The target is a universal stress protein, one of a family associated with surviving adverse conditions. The site is an exposed edge strand, flanked by helices and an arginine-rich loop.

Target sequence: MTSAAYSKIVVAVDGSSTSDLAVDEAIRVASPGGATVLALYIVDIGTPMFDAGYYDPSQLQKAFEESGQRALQGAAQRLAGAGVAHETRLVSAAAVPGDIGASINEAARQWGADLLVIGTHGRRGVRRLVLGSVAEAVIRQSTMPVLLVRGEAKAD

Starting minibinder, 87 residues: SRRLVFEREEDPEEGVEILTAEFEYDGDTIFVEIVIDEEGVAFFVYSGQIILPRSKSKADVSEEEIYDLADEYADEFIRLLRIRRAQ

In silico complex, binder last:
Amino acid sequence: MTSAAYSKIVVAVDGSSTSDLAVDEAIRVASPGGATVLALYIVDIGTPMFDAGYYDPSQLQKAFEESGQRALQGAAQRLAGAGVAHETRLVSAAAVPGDIGASINEAARQWGADLLVIGTHGRRGVRRLVLGSVAEAVIRQSTMPVLLVRGEAKAD
Amino acid sequence: SRRLVFEREEDPEEGVEILTAEFEYDGDTIFVEIVIDEEGVAFFVYSGQIILPRSKSKADVSEEEIYDLADEYADEFIRLLRIRRAQ
Repeated sequence: MTSAAYSKIVVAVDGSSTSDLAVDEAIRVASPGGATVLALYIVDIGTPMFDAGYYDPSQLQKAFEESGQRALQGAAQRLAGAGVAHETRLVSAAAVPGDIGASINEAARQWGADLLVIGTHGRRGVRRLVLGSVAEAVIRQSTMPVLLVRGEAKAD
Repeated sequence: SRRLVFEREEDPEEGVEILTAEFEYDGDTIFVEIVIDEEGVAFFVYSGQIILPRSKSKADVSEEEIYDLADEYADEFIRLLRIRRAQ
């Protein structure tokens, strides 16, 4: 019976230790019901900071795609090691350039996710959490449950 | 059913009002934080590293509904904890 557990979980990865914690949490949530996990990487060049004459967007795009493939391979290895069914996806053209959160939400919606897991560095005293801009954008726009995982508590 | 007792704080520089409460569930301390500003209401239910966020626009929620939503989201967080422990 699978009615109480999640079925399709998206985890956003970027190769950081914080995203590794998010992958670990996705594993914990996926395992009881046999959910499939999609590890997702968004390529987002954002606003260029170089002078226009020295900027090469295709070279920067390729570098991000290579970094993303390595991050996805690491996530896939962790998921496979845990016996969790999984897929990976690199999104080369952000749905909204400069807004990684919107791109995450759109990819999760298209894949039919019922849970989105993302890492954050949110730290505050006991009275208020401080979220990163990506987490805040995801929460504001999401059409499915979101689970945040706070960083720096574990390392692989 | 649990009864959440909120402490209220205002931050005039940020233009926000913050409500905080906590309760115990199965050995975990669970925190509920509600942030209210001109754009809307954000809810955060959390314990340890796990955070369940929710939000509503100002047009979508009355002041009285905020407390009912907080209870609903706390229940949702408890269901998440149960799923995690089933492994």

All the complexes here are modelled, so the binding outcomes are predictions rather than measurements.

At the start, the binder's fifth strand pairs with the target's edge through backbone hydrogen bonding between binder Ile51 and target Leu148. The binder's sheet meets the loop around target Arg127 to Leu131, and its helix lies against target Glu25 and Pro32. From here on, residues are the binder's unless I call them the target's.

With Gly48Tyr and Arg84Trp, the binder is predicted to bind far less readily. Loop residue Gly48 originally hydrogen-bonds through its backbone to target Arg150, while Arg84 on the helix forms a salt bridge with target Glu25. The variant cannot be placed reliably, so its contacts are unknown. Losing either the flexible glycine or the charge pair could be responsible.

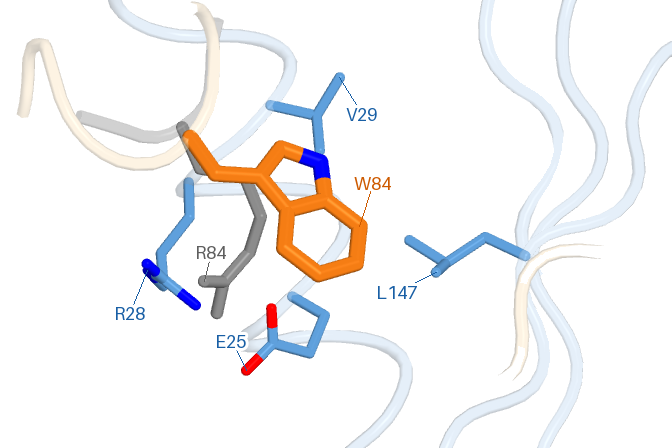
Arg84Trp near target Glu25 and Arg28, with the old side chain gray, the new one orange and target residues blue. Throughout, dashed lines are the polar contacts of just the one model drawn; only those that persist from model to model count as bonds in the text.

Introducing Gly40Met and Tyr46Glu, both on the fourth strand, raises predicted binding greatly. Position 46 trades packing against target Leu129 for a salt bridge with target Arg150, while position 40 has no steady contact either way. An acid beside this basic patch probably explains the gain, despite Gly48 losing its hydrogen bond. Both substitutions enter the running best.

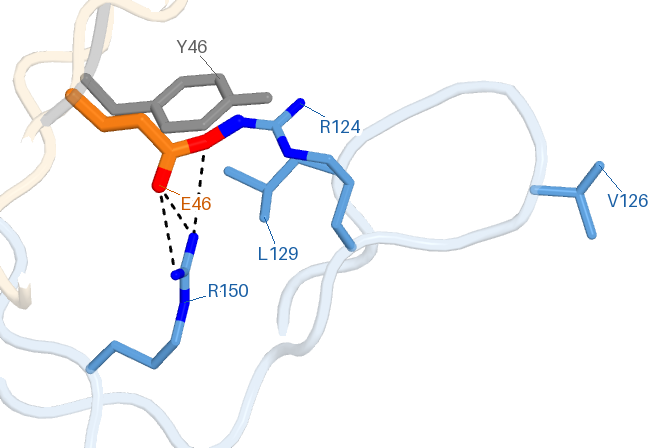
Tyr46Glu with target Arg124, Leu129 and Arg150.

Here's my read on Asp11Trp with Glu33Asn: a predicted loss in affinity. In the sheet, Asp11 pairs with target Arg127, and Glu33 touches target Arg128 and hydrogen-bonds to the backbone of target Leu129. Neither replacement holds a contact, suggesting that this loop prefers acidic partners. The running best stands.

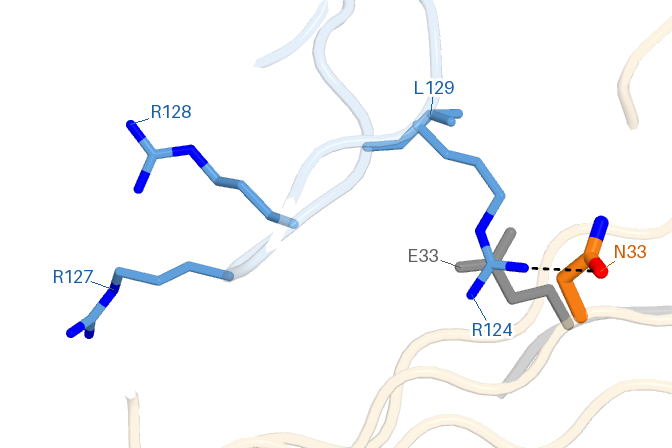
Glu33Asn with target Arg127, Arg128 and Leu129.

Ile83Leu and Gln87Tyr, applied near the C-terminus, yield a looser binder in the model. Leu83 rests against target Val29 and Pro32, which isoleucine only grazes, but Tyr87 gives up glutamine's contact with that proline. The salt bridge from Glu9 to target Arg127 also disappears, and these losses may outweigh the added packing.

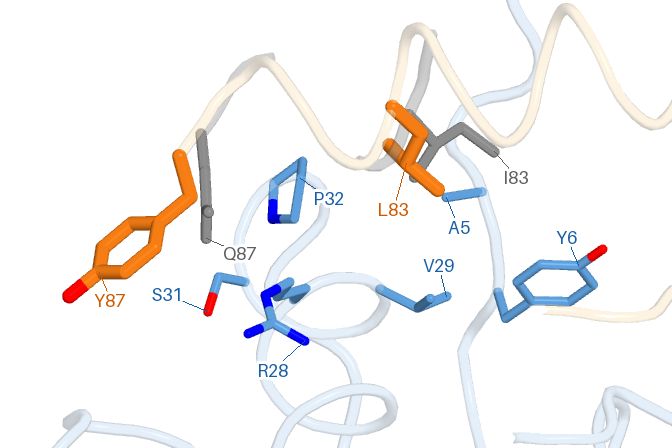
Ile83Leu and Gln87Tyr with target Val29 and Pro32.

Given Ala42Tyr and Ser55Ala, the binder is expected to bind more readily. Neither original strand residue has a steady contact. Tyr42 now reaches far enough to hydrogen-bond with target Arg140, Ala55 sets its methyl against target Ile139, and Met40 also meets that arginine. Either substitution could be helping by engaging this helix, and both carry forward.

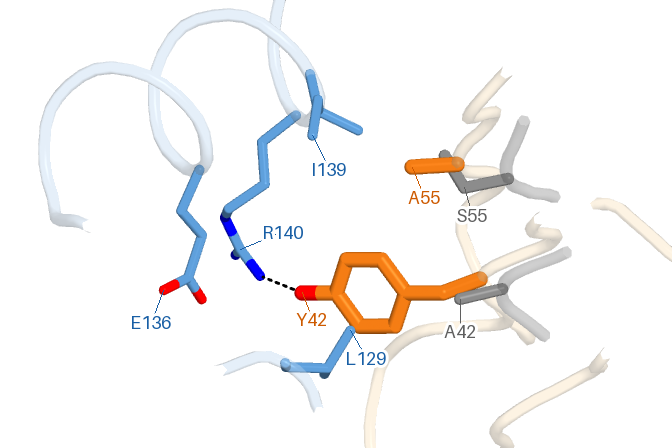
Ala42Tyr and Ser55Ala with target Ile139 and Arg140.

Introducing Glu9Asp and Ala86Glu leaves predicted binding about the same. The shorter acid on the first strand loses only a glancing contact with target Arg127, and Glu86 on the helix sits against target Pro32 as alanine does. Neither is kept.

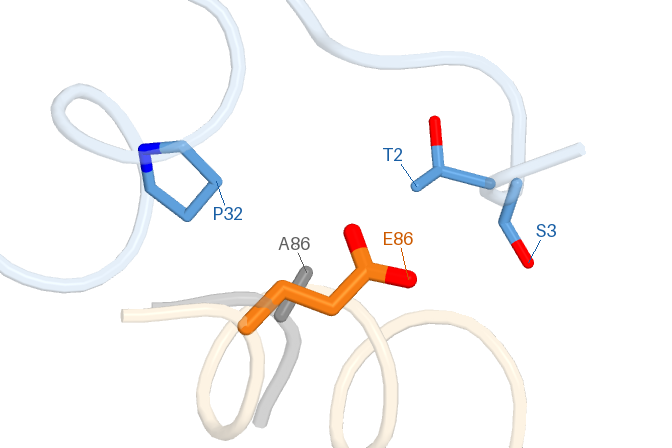
Ala86Glu with target Thr2, Ser3 and Pro32.

For Glu33Val with Ile50Lys, the prediction is a large loss in affinity. Val33 drops glutamate's contact with target Arg127. Lys50 on the fifth strand still touches target Glu25 but forms no salt bridge, and Arg84 stops packing against that glutamate. Removing an acid near the basic loop and crowding Arg84 with another positive charge are both plausible costs.

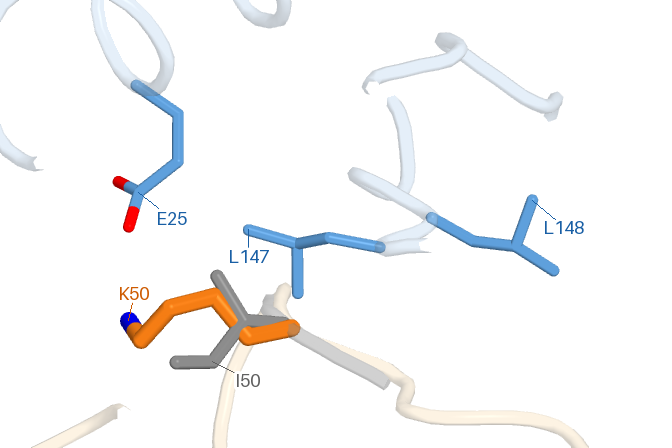
Ile50Lys with target Glu25, Leu147 and Leu148.

Arg82Lys and Gln87Met yield a binder computed to be roughly equivalent to the running best, which stays. Helix position 82 keeps its charge and has no steady contact either way. At the terminus, methionine loses only a light brush with target Ser31 and Pro32.

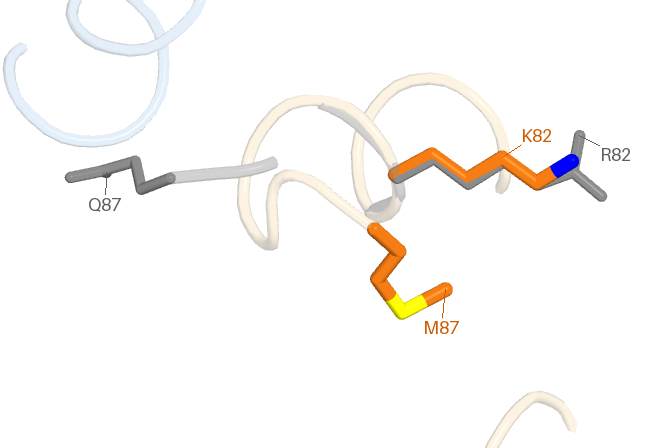
Gln87Met and Arg82Lys, with the old binder laid onto the new pose and no target residue close enough to draw.

Carrying Glu46Trp and Ile51Val, the binder is predicted to bind less readily. Trp46 lies against target Arg150 but cannot replace glutamate's salt bridge. Val51 preserves the backbone pairing and packing with target Leu148 and adds target Val126, so I suspect the lost charge, though the two effects aren't separated.

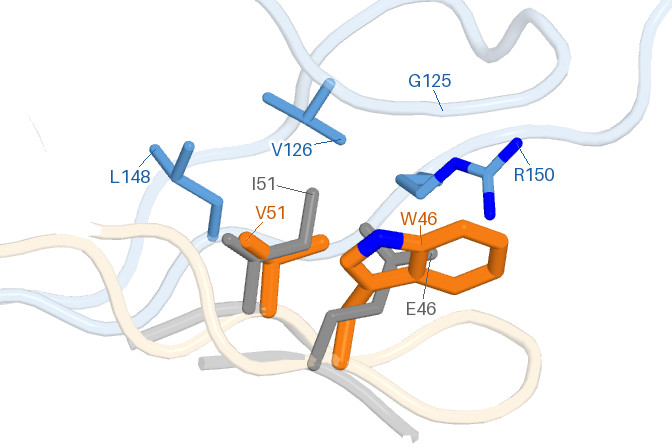
Ile51Val and Glu46Trp with target Val126, Leu148 and Arg150.

Introducing Arg79Tyr and Arg84Leu on the helix lowers modelled binding sharply. Tyr79 gains a contact with target Ser3. Leu84 packs against target Arg28, removing a close approach of like charges, but forfeits the salt bridge to target Glu25. That bridge seems worth more than the relief.

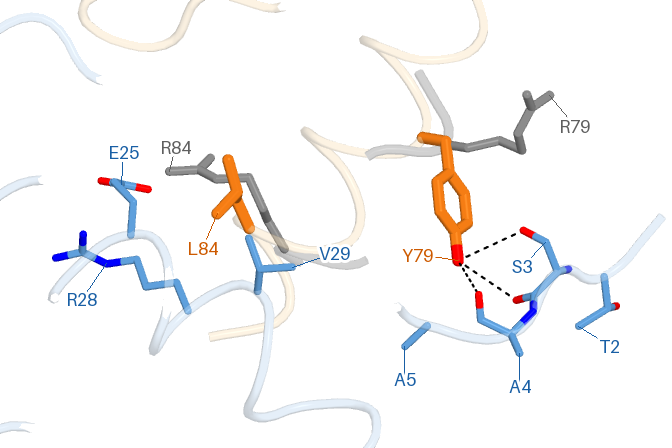
Arg84Leu and Arg79Tyr with target Ser3, Glu25 and Arg28.

My read on Pro53Ala with Ala55Ile, both on the fifth strand, is a predicted gain in affinity. Proline has no backbone NH to donate, whereas Ala53 hydrogen-bonds to the backbone of target Val146 while still touching target Ile139. Position 55 shifts its packing from target Ile139 to target Arg140. Elsewhere, Leu52 meets target Leu147 and Glu76 hydrogen-bonds to target Tyr6. Longer strand pairing is an attractive explanation, although Ile55 may contribute. This becomes the running best.

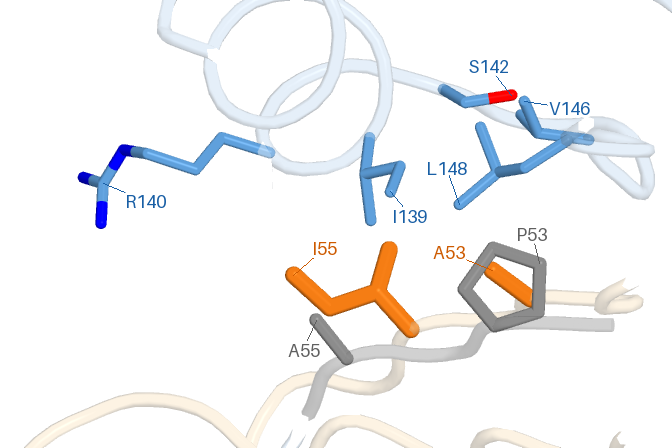
Pro53Ala and Ala55Ile with target Ile139, Arg140 and Val146.

Gln49Arg and Leu52Tyr, applied to this binder, yield about the same expected affinity. In the loop, Arg49 keeps the backbone bond to target Arg150 and adds a salt bridge with target Glu152. Position 52 moves from target Leu147 to target Pro145. Meanwhile Glu33 loses its hold on target Arg128 and Leu129, perhaps cancelling the additions. The pair is not retained.

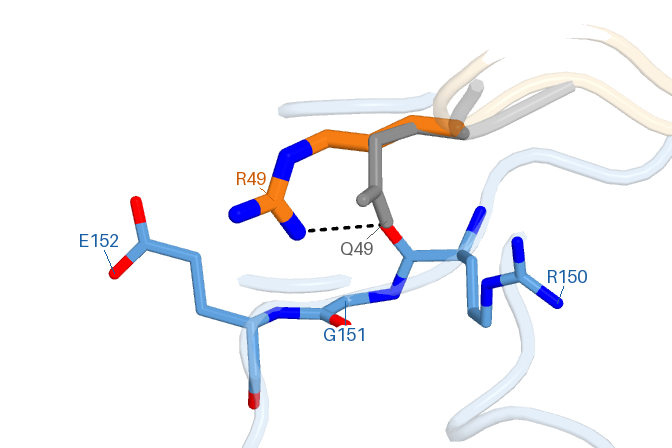
Gln49Arg with target Arg150, Gly151 and Glu152.

With Phe44Trp and Ala86Asp, the modelled binder engages the target less readily. On the fourth strand, Trp44 keeps phenylalanine's contacts with target Leu129 and Leu131 and reaches target Ile139, but Tyr42 loses that same isoleucine. Asp86 only skims target Pro32. The larger ring may displace its neighbour, or the weaker helix contact may be the cost.

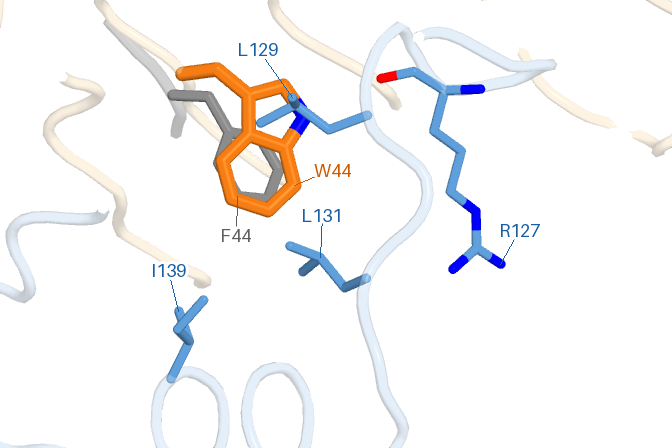
Phe44Trp with target Leu129, Leu131 and Ile139.

Introducing Ile18Asp and Gln87Thr leaves computed binding essentially intact. On the second strand, isoleucine's packing against target Arg128 gives way to faint contact with target Arg127 and Arg128, and Thr87 loses glutamine's contact with target Arg28. The new acid forms no salt bridge, so merely being near arginines may not be enough. Neither substitution carries forward.

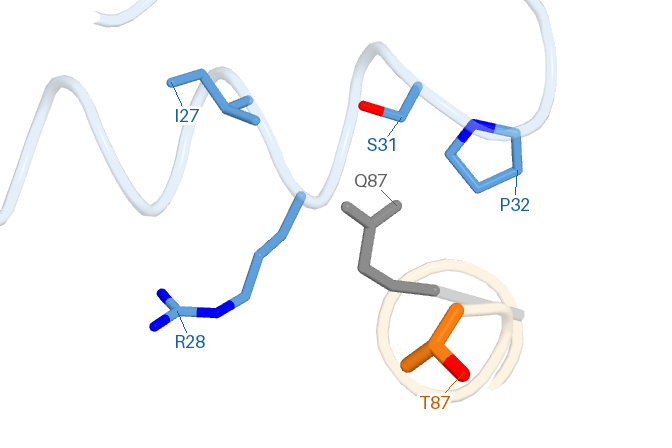
Gln87Thr with target Arg28, Ser31 and Pro32.

Val35Ser with Ala86Gly reads as a predicted loss in affinity. Val35 on the third strand has no steady target contact, and serine scarcely reaches target Arg128. Gly86 lacks the methyl that rests on target Pro32, and Ile83 loses that proline too. Since valine favors strands and alanine favors helices, both substitutions could also loosen the binder's fold.

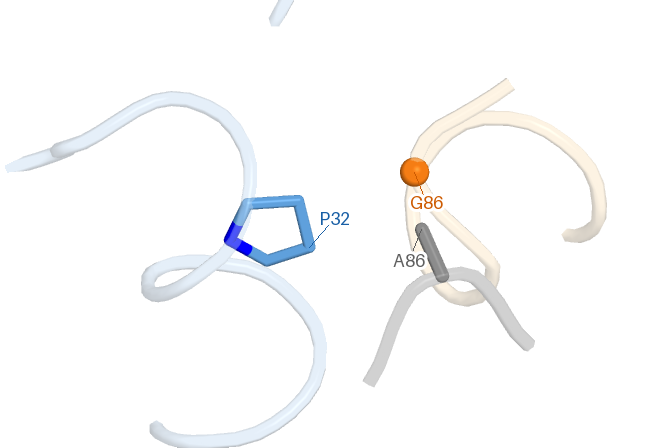
Ala86Gly with target Pro32.

Arg54Ile and Arg84Tyr yield a far looser binder in the prediction. Ile54 on the fifth strand keeps the contact with target Pro145, while Tyr84 retains target Arg28 but loses target Glu25. Tryptophan, leucine and tyrosine at 84 have now each accompanied a large drop. That points to the salt bridge, although each came with another substitution.

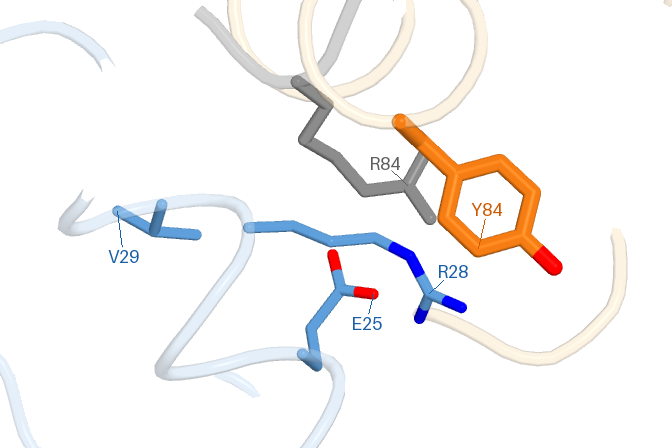
Arg84Tyr with target Glu25, Arg28 and Val29.

Given Glu9Asp and Ile51Tyr, the binder is expected to bind much less readily. Asp9 maintains the salt bridge that Glu9 makes with target Arg127 in the running best. Tyr51 keeps its backbone pairing but exchanges target Leu129 for target Arg150, and Tyr42 stops packing against target Ile139 and Arg140. Because Glu9Asp was tolerated earlier, I suspect the ring is too bulky for this central position.

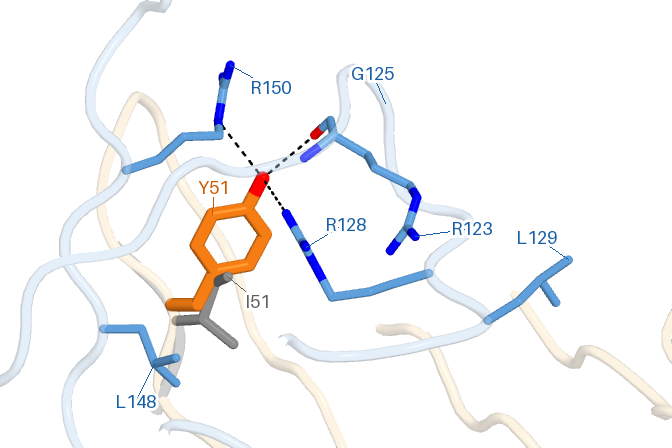
Ile51Tyr with target Leu129, Leu148 and Arg150.

Introducing Ala53Thr and Arg79His makes no real difference to predicted binding. Thr53 retains the backbone pairing with target Val146, adds another hydrogen bond to it and touches target Leu148. Position 79 swaps target Ala4 for target Met1. The contacts don't explain why the additions bring no gain, and the running best is unchanged.

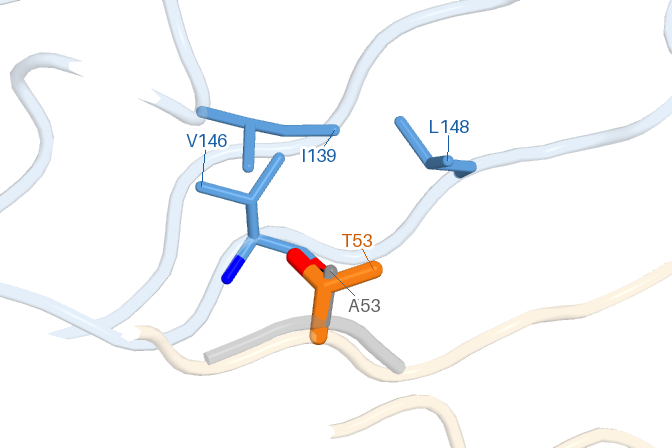
Ala53Thr with target Ile139, Val146 and Leu148.

The overall best carries Gly40Met, Ala42Tyr, Tyr46Glu, Pro53Ala and Ser55Ile (by way of alanine), and is predicted to bind far better than the start, with a confidently modelled interface.

Final sequence: SRRLVFEREEDPEEGVEILTAEFEYDGDTIFVEIVIDEEMVYFFVESGQIILARIKSKADVSEEEIYDLADEYADEFIRLLRIRRAQ

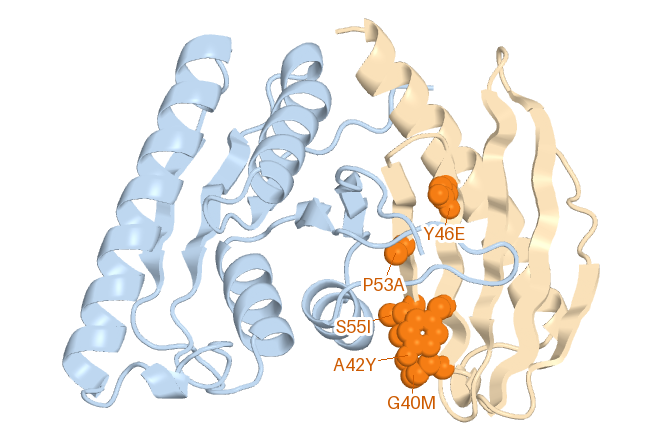
The final complex, with the target pale blue, the binder pale orange and side chains that differ from the start as orange spheres.

The predictions favor a binder that continues the target's sheet, with the backbones of positions 49, 51 and 53 bonded to target Arg150, Leu148 and Val146. That suggests an aliphatic side chain such as isoleucine at 51 and a small residue with a free NH, alanine or threonine, at 53. Alongside, Phe44 covers target Leu129 and Leu131, while Tyr42 and Ile55 engage the helix bearing target Arg140.

They also favor matched charges: acids at 9, 33 and 46 facing the target's basic loop and its Arg150, and arginine at 84 facing target Glu25. Since the substitutions came in pairs, individual preferences remain inferences. On that basis, avoid neutral replacements at 33, 46 and 84, larger rings at 44 and 51, lysine at 50, and glycine or aspartate at 86.